Scientist: The target is a bacterial DUF488 domain-containing protein: MGTIAVKRVYEPPAEGDGVRILVDRLWPRGLSKERAKVDLWLKDIAPSPDLRRRYCQPRGGWAPDKWDEFKQAYFAELEEKQELVSEILKHASSSCVTLLFAAKSEGLNNAVALKEYLEGRGGAGQEEGG

The starting minibinder is: GQAEEGAAPMTAKELRDLIEAYKLDMAQYLLEKGLRSPAAYRAAIREYMKYMRQMLKYTPGMTASNAARVTREQYAFGMSFMREELRRMRQ

The two are predicted to dock like this:
Amino acid sequence: MGTIAVKRVYEPPAEGDGVRILVDRLWPRGLSKERAKVDLWLKDIAPSPDLRRRYCQPRGGWAPDKWDEFKQAYFAELEEKQELVSEILKHASSSCVTLLFAAKSEGLNNAVALKEYLEGRGGAGQEEGG
Amino acid sequence: GQAEEGAAPMTAKELRDLIEAYKLDMAQYLLEKGLRSPAAYRAAIREYMKYMRQMLKYTPGMTASNAARVTREQYAFGMSFMREELRRMRQ
């Protein structure tokens, strides 16, 4: 159907962004709601503070092995948030969706992990037998 | 649209989670600024506190008493973070 993209919330909005969904727990500092052009703020889909403390280092980037561990833990949290997951997938079935995040690391962040999760469920769904 | 009238009251766990989220966010904000003096830290903390107080006004289930608690805890955290970082720079 549509695509799921990720984009830093501080980058200018573009017409091709489609439905713009903020997936951070906190509103981006210094950005008014008028300028952000956020269509939907799903703060509860963001990783819990405990996951952020454990895996996100304020001073450093991600070690590759920490990134995989973070994704596994975050995916487990997302299994308990299926109403929010379904809401995003519903938008993606009919239009492009852009997941917005504030983190400076564009390759390793919660929105990238969430996109990976959604793409694993949006097409055919992976069923692992119980 | 997620700041909704009629939202359930904030639970103690939700309040603790919110406090932790702001602390983690402030720490990242301060480190990204590359601050090197107490005056620079105090100014940055003041800026962050303005942002946070504004967000607390629009947080569903937030009472005046809890907002005051979050504000006090956040300020104390920012000052402690500043002292630790400046101590490290002197080594």

Colleague: All structures and binding changes here are computed predictions, unconfirmed by measurement.

Scientist: What happens with E5→G in a binder loop and R69→E in helix 3?

Colleague: The design ranks higher and becomes the running best. Neither position steadily touches the target, before or after, so their contacts don't explain it. The binder shifts, bringing its Y51 against target G30 and its M55 against target L26 and R29, while its E85 loses a salt bridge to target R59.

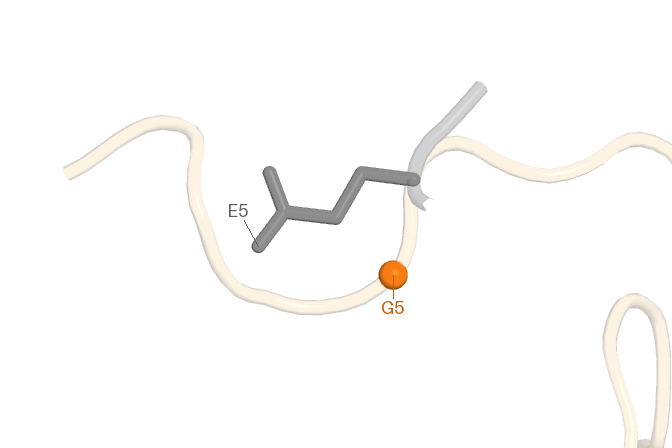
E5→G, with the old binder overlaid on the new pose and no target residue near enough to draw; close-ups show old side chains gray, new ones orange and target residues blue. These views use one predicted model apiece and draw its polar contacts as dashes; the text follows the consensus of the predictions, so the two can differ.

Scientist: And E14→Y with D25→E, both in helix 1?

Colleague: Predicted affinity is far lower. Y14 replaces a likely repulsion from target D44 with packing against target K43. E25 keeps target L26 and R29 and adds a salt bridge to R52. That looks favorable, but binder M55 leaves target L26 and binder Y58 loses its hydrogen bond to the target K33 backbone, which may cost more.

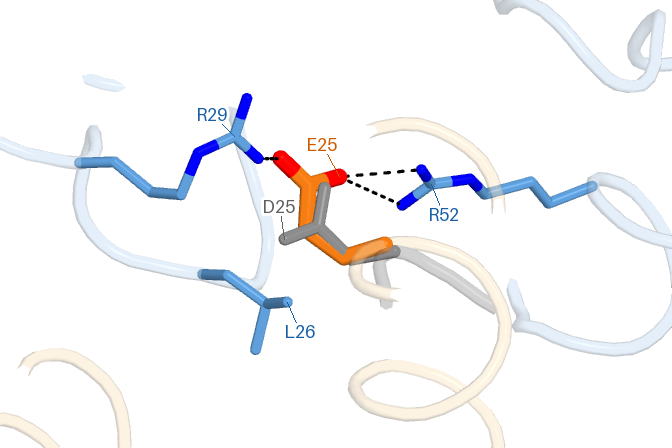
D25→E beside target L26, R29 and R52.

Scientist: What about G1→N at the N-terminus and Q28→E in helix 1?

Colleague: It ranks lower. Position 1 has no lasting contact either way. Q28 hydrogen-bonds to target R52 and lies against G60, whereas E28, in a shifted pose, only grazes target P58. Losing that hold may explain the drop.

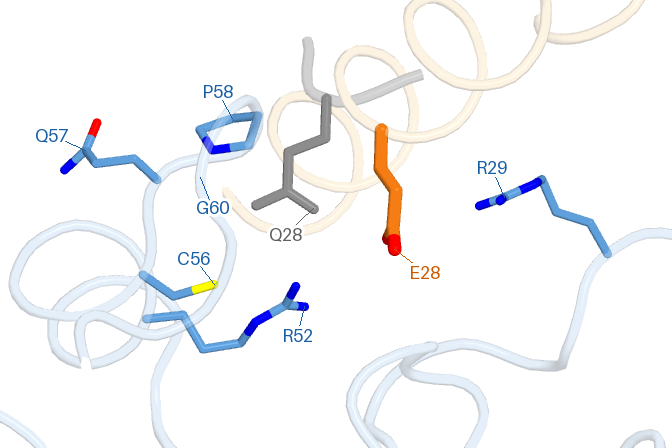
Q28→E with target R29, R52, C56, Q57, P58 and G60.

Scientist: How do D25→F and L31→I in helix 1 fare?

Colleague: This is expected to be a much weaker binder, and it cannot be placed reliably. Phenylalanine cannot reproduce D25's salt bridge to target R29, a plausible cause, though isoleucine might also disturb L31's fit against target P58.

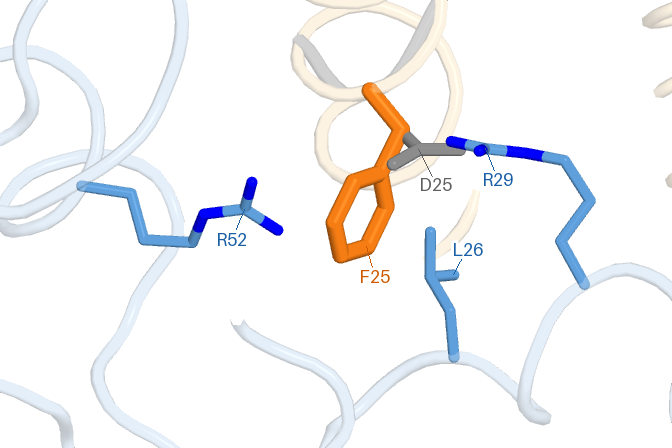
D25→F, overlaid on the earlier pose, with target L26, R29 and R52.

Scientist: And E14→D with E20→D, on the same helix?

Colleague: It ranks far lower. D14 is clear of target D44. D20 still pairs with target R53 but no longer rests on P49, perhaps because it is a carbon shorter. Binder M55 also loses target L26 and R29.

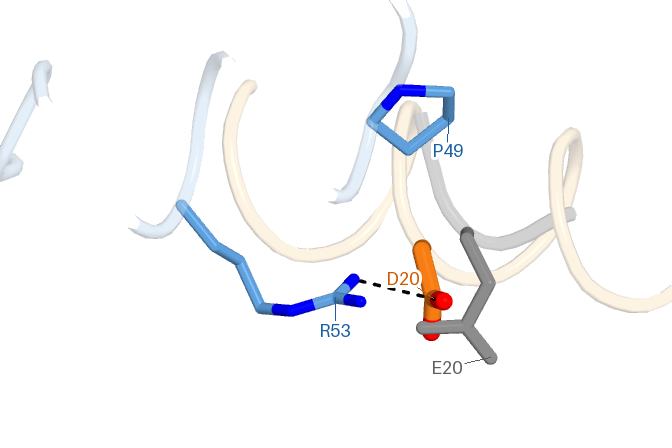
E20→D beside target P49 and R53.

Scientist: What comes of A3→L in the opening loop, Q28→E in helix 1, and N66→S and E85→Q in helix 3?

Colleague: The design is predicted to bind more tightly, and all four edits join the running best. Only position 28 steadily touches the target: its hydrogen bond to R52 becomes a salt bridge, and it lies against target R59 and G60. That pairing plausibly helps, but the same edit misses R52 alongside G1→N, so its value seems to depend on context.

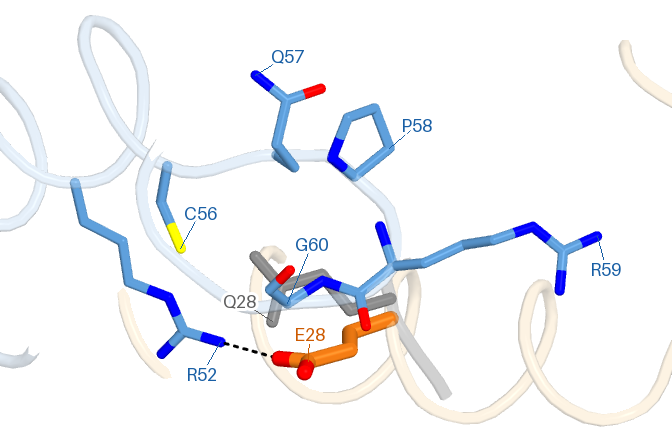
Q28→E with target R52, C56, Q57, P58, R59 and G60.

Scientist: What about E20→S in helix 1 and Y58→Q in helix 2?

Colleague: It underperforms in silico. The pose moves, and S20 offers target R53 a hydrogen bond instead of a salt bridge, while losing P49. Y58 lies against target W27, S32 and K33, whereas Q58 only hydrogen-bonds to K33. Either loss of packing could matter.

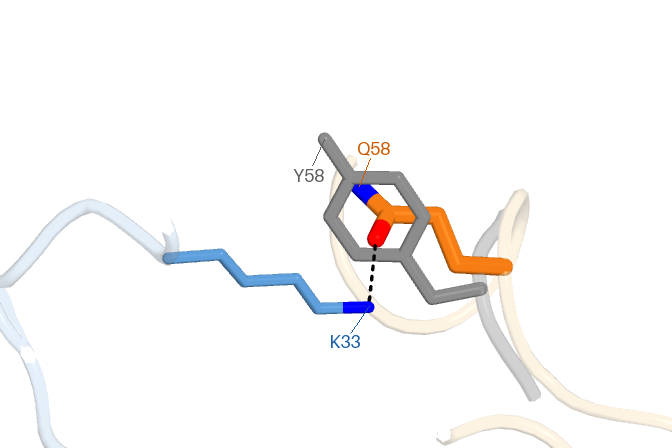
Y58→Q beside target K33, with the old binder overlaid on the new pose.

Scientist: And D17→F in helix 1 with Y58→S?

Colleague: Predicted affinity is much lower. F17 keeps target P49 and adds R25 and S48, but the small S58 hardly reaches target K33, and the binder shifts. The added surface may not repay the missing tyrosine ring, or may itself disturb the fit.

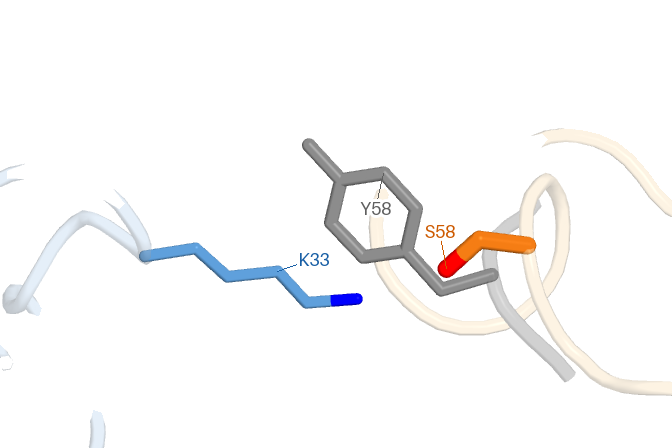
Y58→S beside target K33, with the old binder overlaid on the new pose.

Scientist: How does E20→D do with E28→M?

Colleague: It is predicted to bind far more weakly. D20 keeps target P49 but loses the R53 salt bridge, and neutral M28 merely brushes target R52, C56 and P58. Both arginines lose an acidic partner, a likely reason.

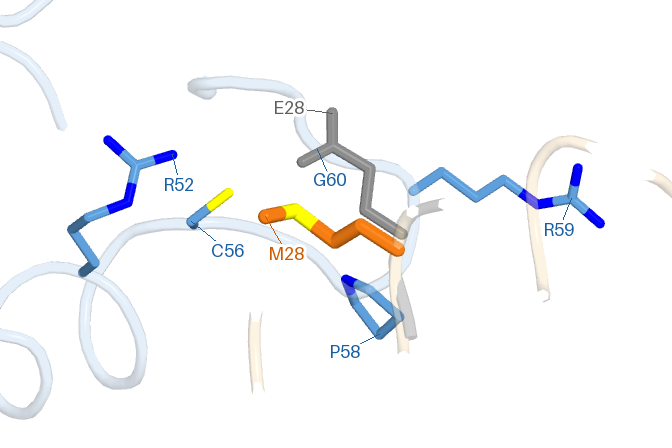
E28→M with target R52, C56, P58, R59 and G60.

Scientist: What of Y51→E and Y58→L, both in helix 2?

Colleague: It ranks about the same, so the running best stays. E51 trades packing against target R29 and G30 for a hydrogen bond to the G30 backbone. L58 still covers target W27 and K33, and binder T59 gains target W41 and K43. Leucine may supply enough nonpolar surface, or gains and losses may cancel.

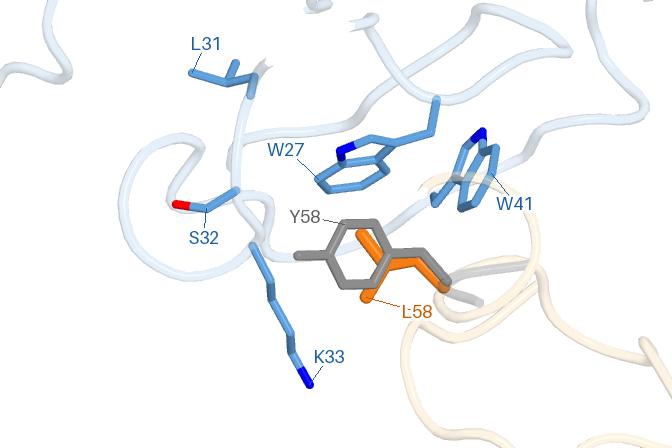
Y58→L with target W27, L31, S32, K33 and W41.

Scientist: And L24→E in helix 1 with Y58→W?

Colleague: This is expected to be a weaker binder. W58 keeps the tyrosine's packing but not its hydrogen bond. L24 lies across target P49, R52 and R53; E24 instead forms salt bridges with both arginines, while binder E28 loses target R52, R59 and G60. The new acid may compete with the existing one.

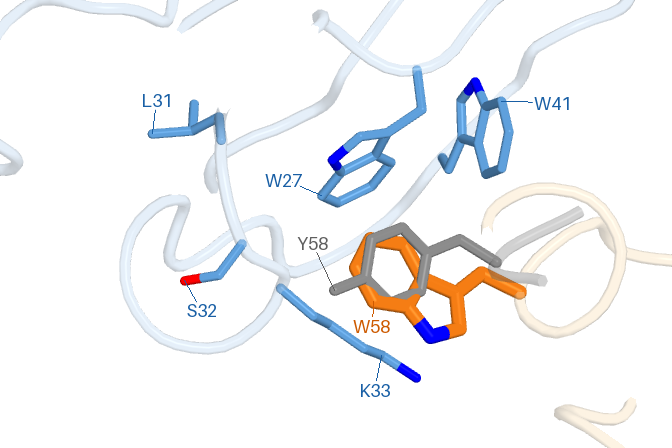
Y58→W with target W27, L31, S32, K33 and W41.

Scientist: What happens with D25→S and E32→D in helix 1?

Colleague: It ranks far lower. S25 hydrogen-bonds to target R29 but gives up the salt bridge and the contact with L26. Position 32 switches its salt bridge from target K104 to R59, and binder E28's bridge to target R52 breaks. Hydrogen bonds seem a poor substitute for this charge network.

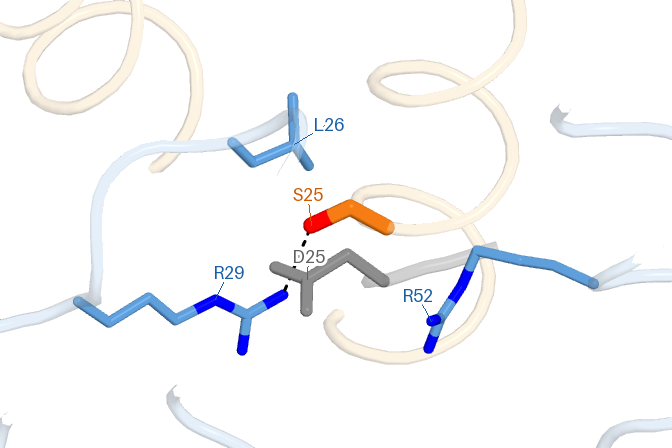
D25→S beside target L26, R29 and R52.

Scientist: And D25→L with Y58→H?

Colleague: Predicted affinity is far lower, with no trustworthy pose to inspect. Leucine removes the charge facing target R29, and histidine is smaller and more polar than the tyrosine beside target W27. Either could contribute.

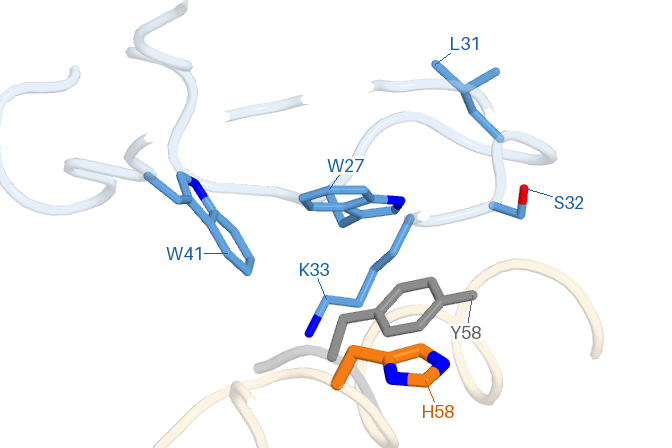
Y58→H, overlaid on the earlier pose, with target W27, L31, S32, K33 and W41.

Scientist: How about a trial of E14→A, E20→S and D25→M, plus Y48→R in helix 2?

Colleague: It greatly underperforms in silico, and its placement is uncertain. The edits remove the acid near target D44, but also those paired with target R53 and R29. Y48, which rests against target R29, becomes positive and might repel it.

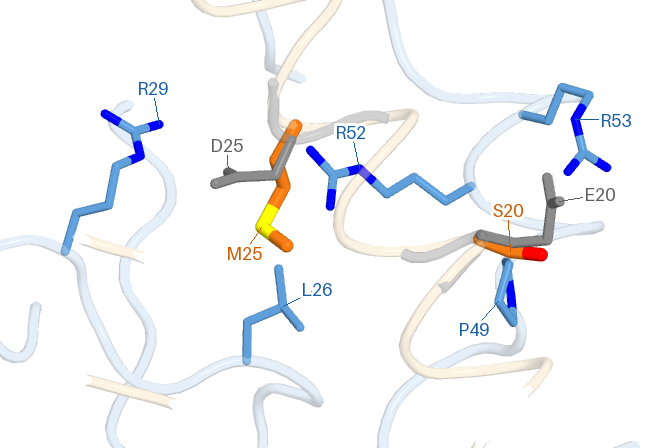
D25→M and E20→S, overlaid on the earlier pose, with target L26, R29, P49, R52 and R53.

Scientist: What about Y29→F and L31→F in helix 1?

Colleague: It is predicted to bind much more weakly. F29 still meets target R29. F31 touches target R59 but loses P58 and the hydrogen bond from its own backbone to R59. The pose shifts, possibly because the larger ring fits this target loop poorly, though Y29's lost hydroxyl could also matter.

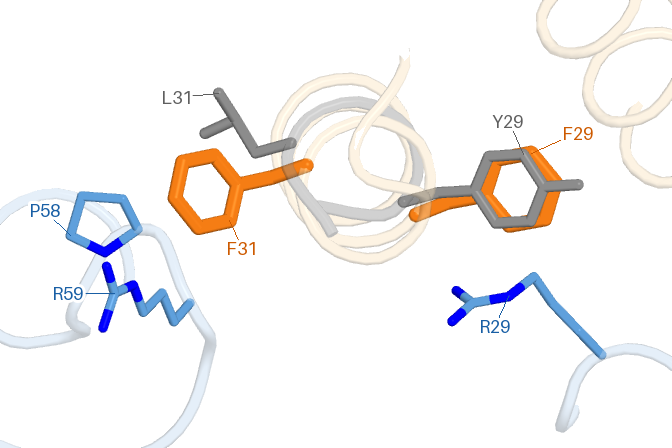
L31→F and Y29→F with target R29, P58 and R59.

Scientist: And L18→D in helix 1 with M55→G in helix 2?

Colleague: It outperforms the running best in silico, and both edits stay. L18 only skims target R25 and L26, whereas D18 forms salt bridges with target R25 and K43. G55 gives up methionine's packing against target L26, W27 and R29, just grazing W27 and W41, while binder T59 settles against target W41 and K43. The new charge pairs may outweigh the lost packing, but neither edit is tested alone.

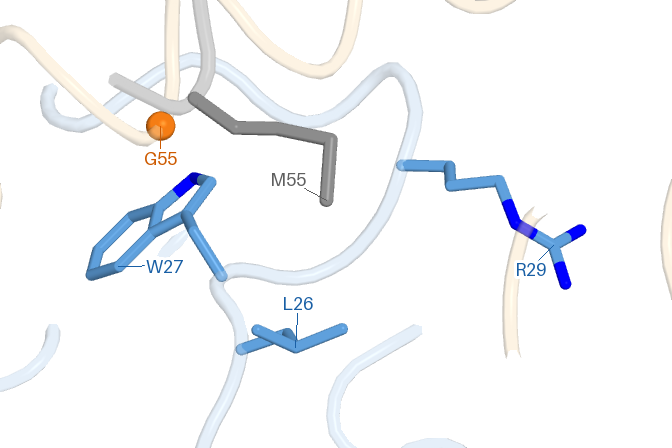
M55→G beside target L26, W27 and R29.

Scientist: Which design is best overall?

Colleague: That one, which ranks far higher than the start and has a confidently predicted interface. It carries A3→L, E5→G, L18→D, Q28→E, M55→G, N66→S, R69→E and E85→Q: GQLEGGAAPMTAKELRDDIEAYKLDMAEYLLEKGLRSPAAYRAAIREYMKYMRQGLKYTPGMTASSAAEVTREQYAFGMSFMREQLRRMRQ

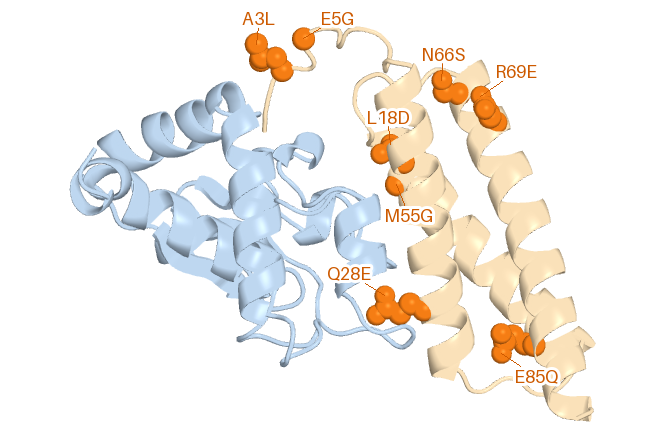
The final complex, with the target pale blue, the binder pale orange and side chains that differ from the start as orange spheres.

Scientist: So what does this target want from a binder?

Colleague: The predictions favor acids along helix 1, matched to the target's basic residues: binder D18 with target R25 and K43, E20 with R53, D25 with R29 and R52, E28 with R52, and E32 with K104. They also favor keeping nonpolar surface among those charges: binder A21 and Y22 on target L26, L24 across P49, R52 and R53, and L31 on P58. Binder tyrosines 29, 48 and 51 rest against target R29, and binder Y58 covers target W27 and K33, although leucine there is tolerated together with E51.

Because the edits come in groups, blame is inferred. Still, every design replacing binder D25 or E20 ranks lower, even with the other acid, so length seems to matter as well as charge. The predictions also argue against an acid at binder position 24, phenylalanine at 31 and smaller polar side chains at 58.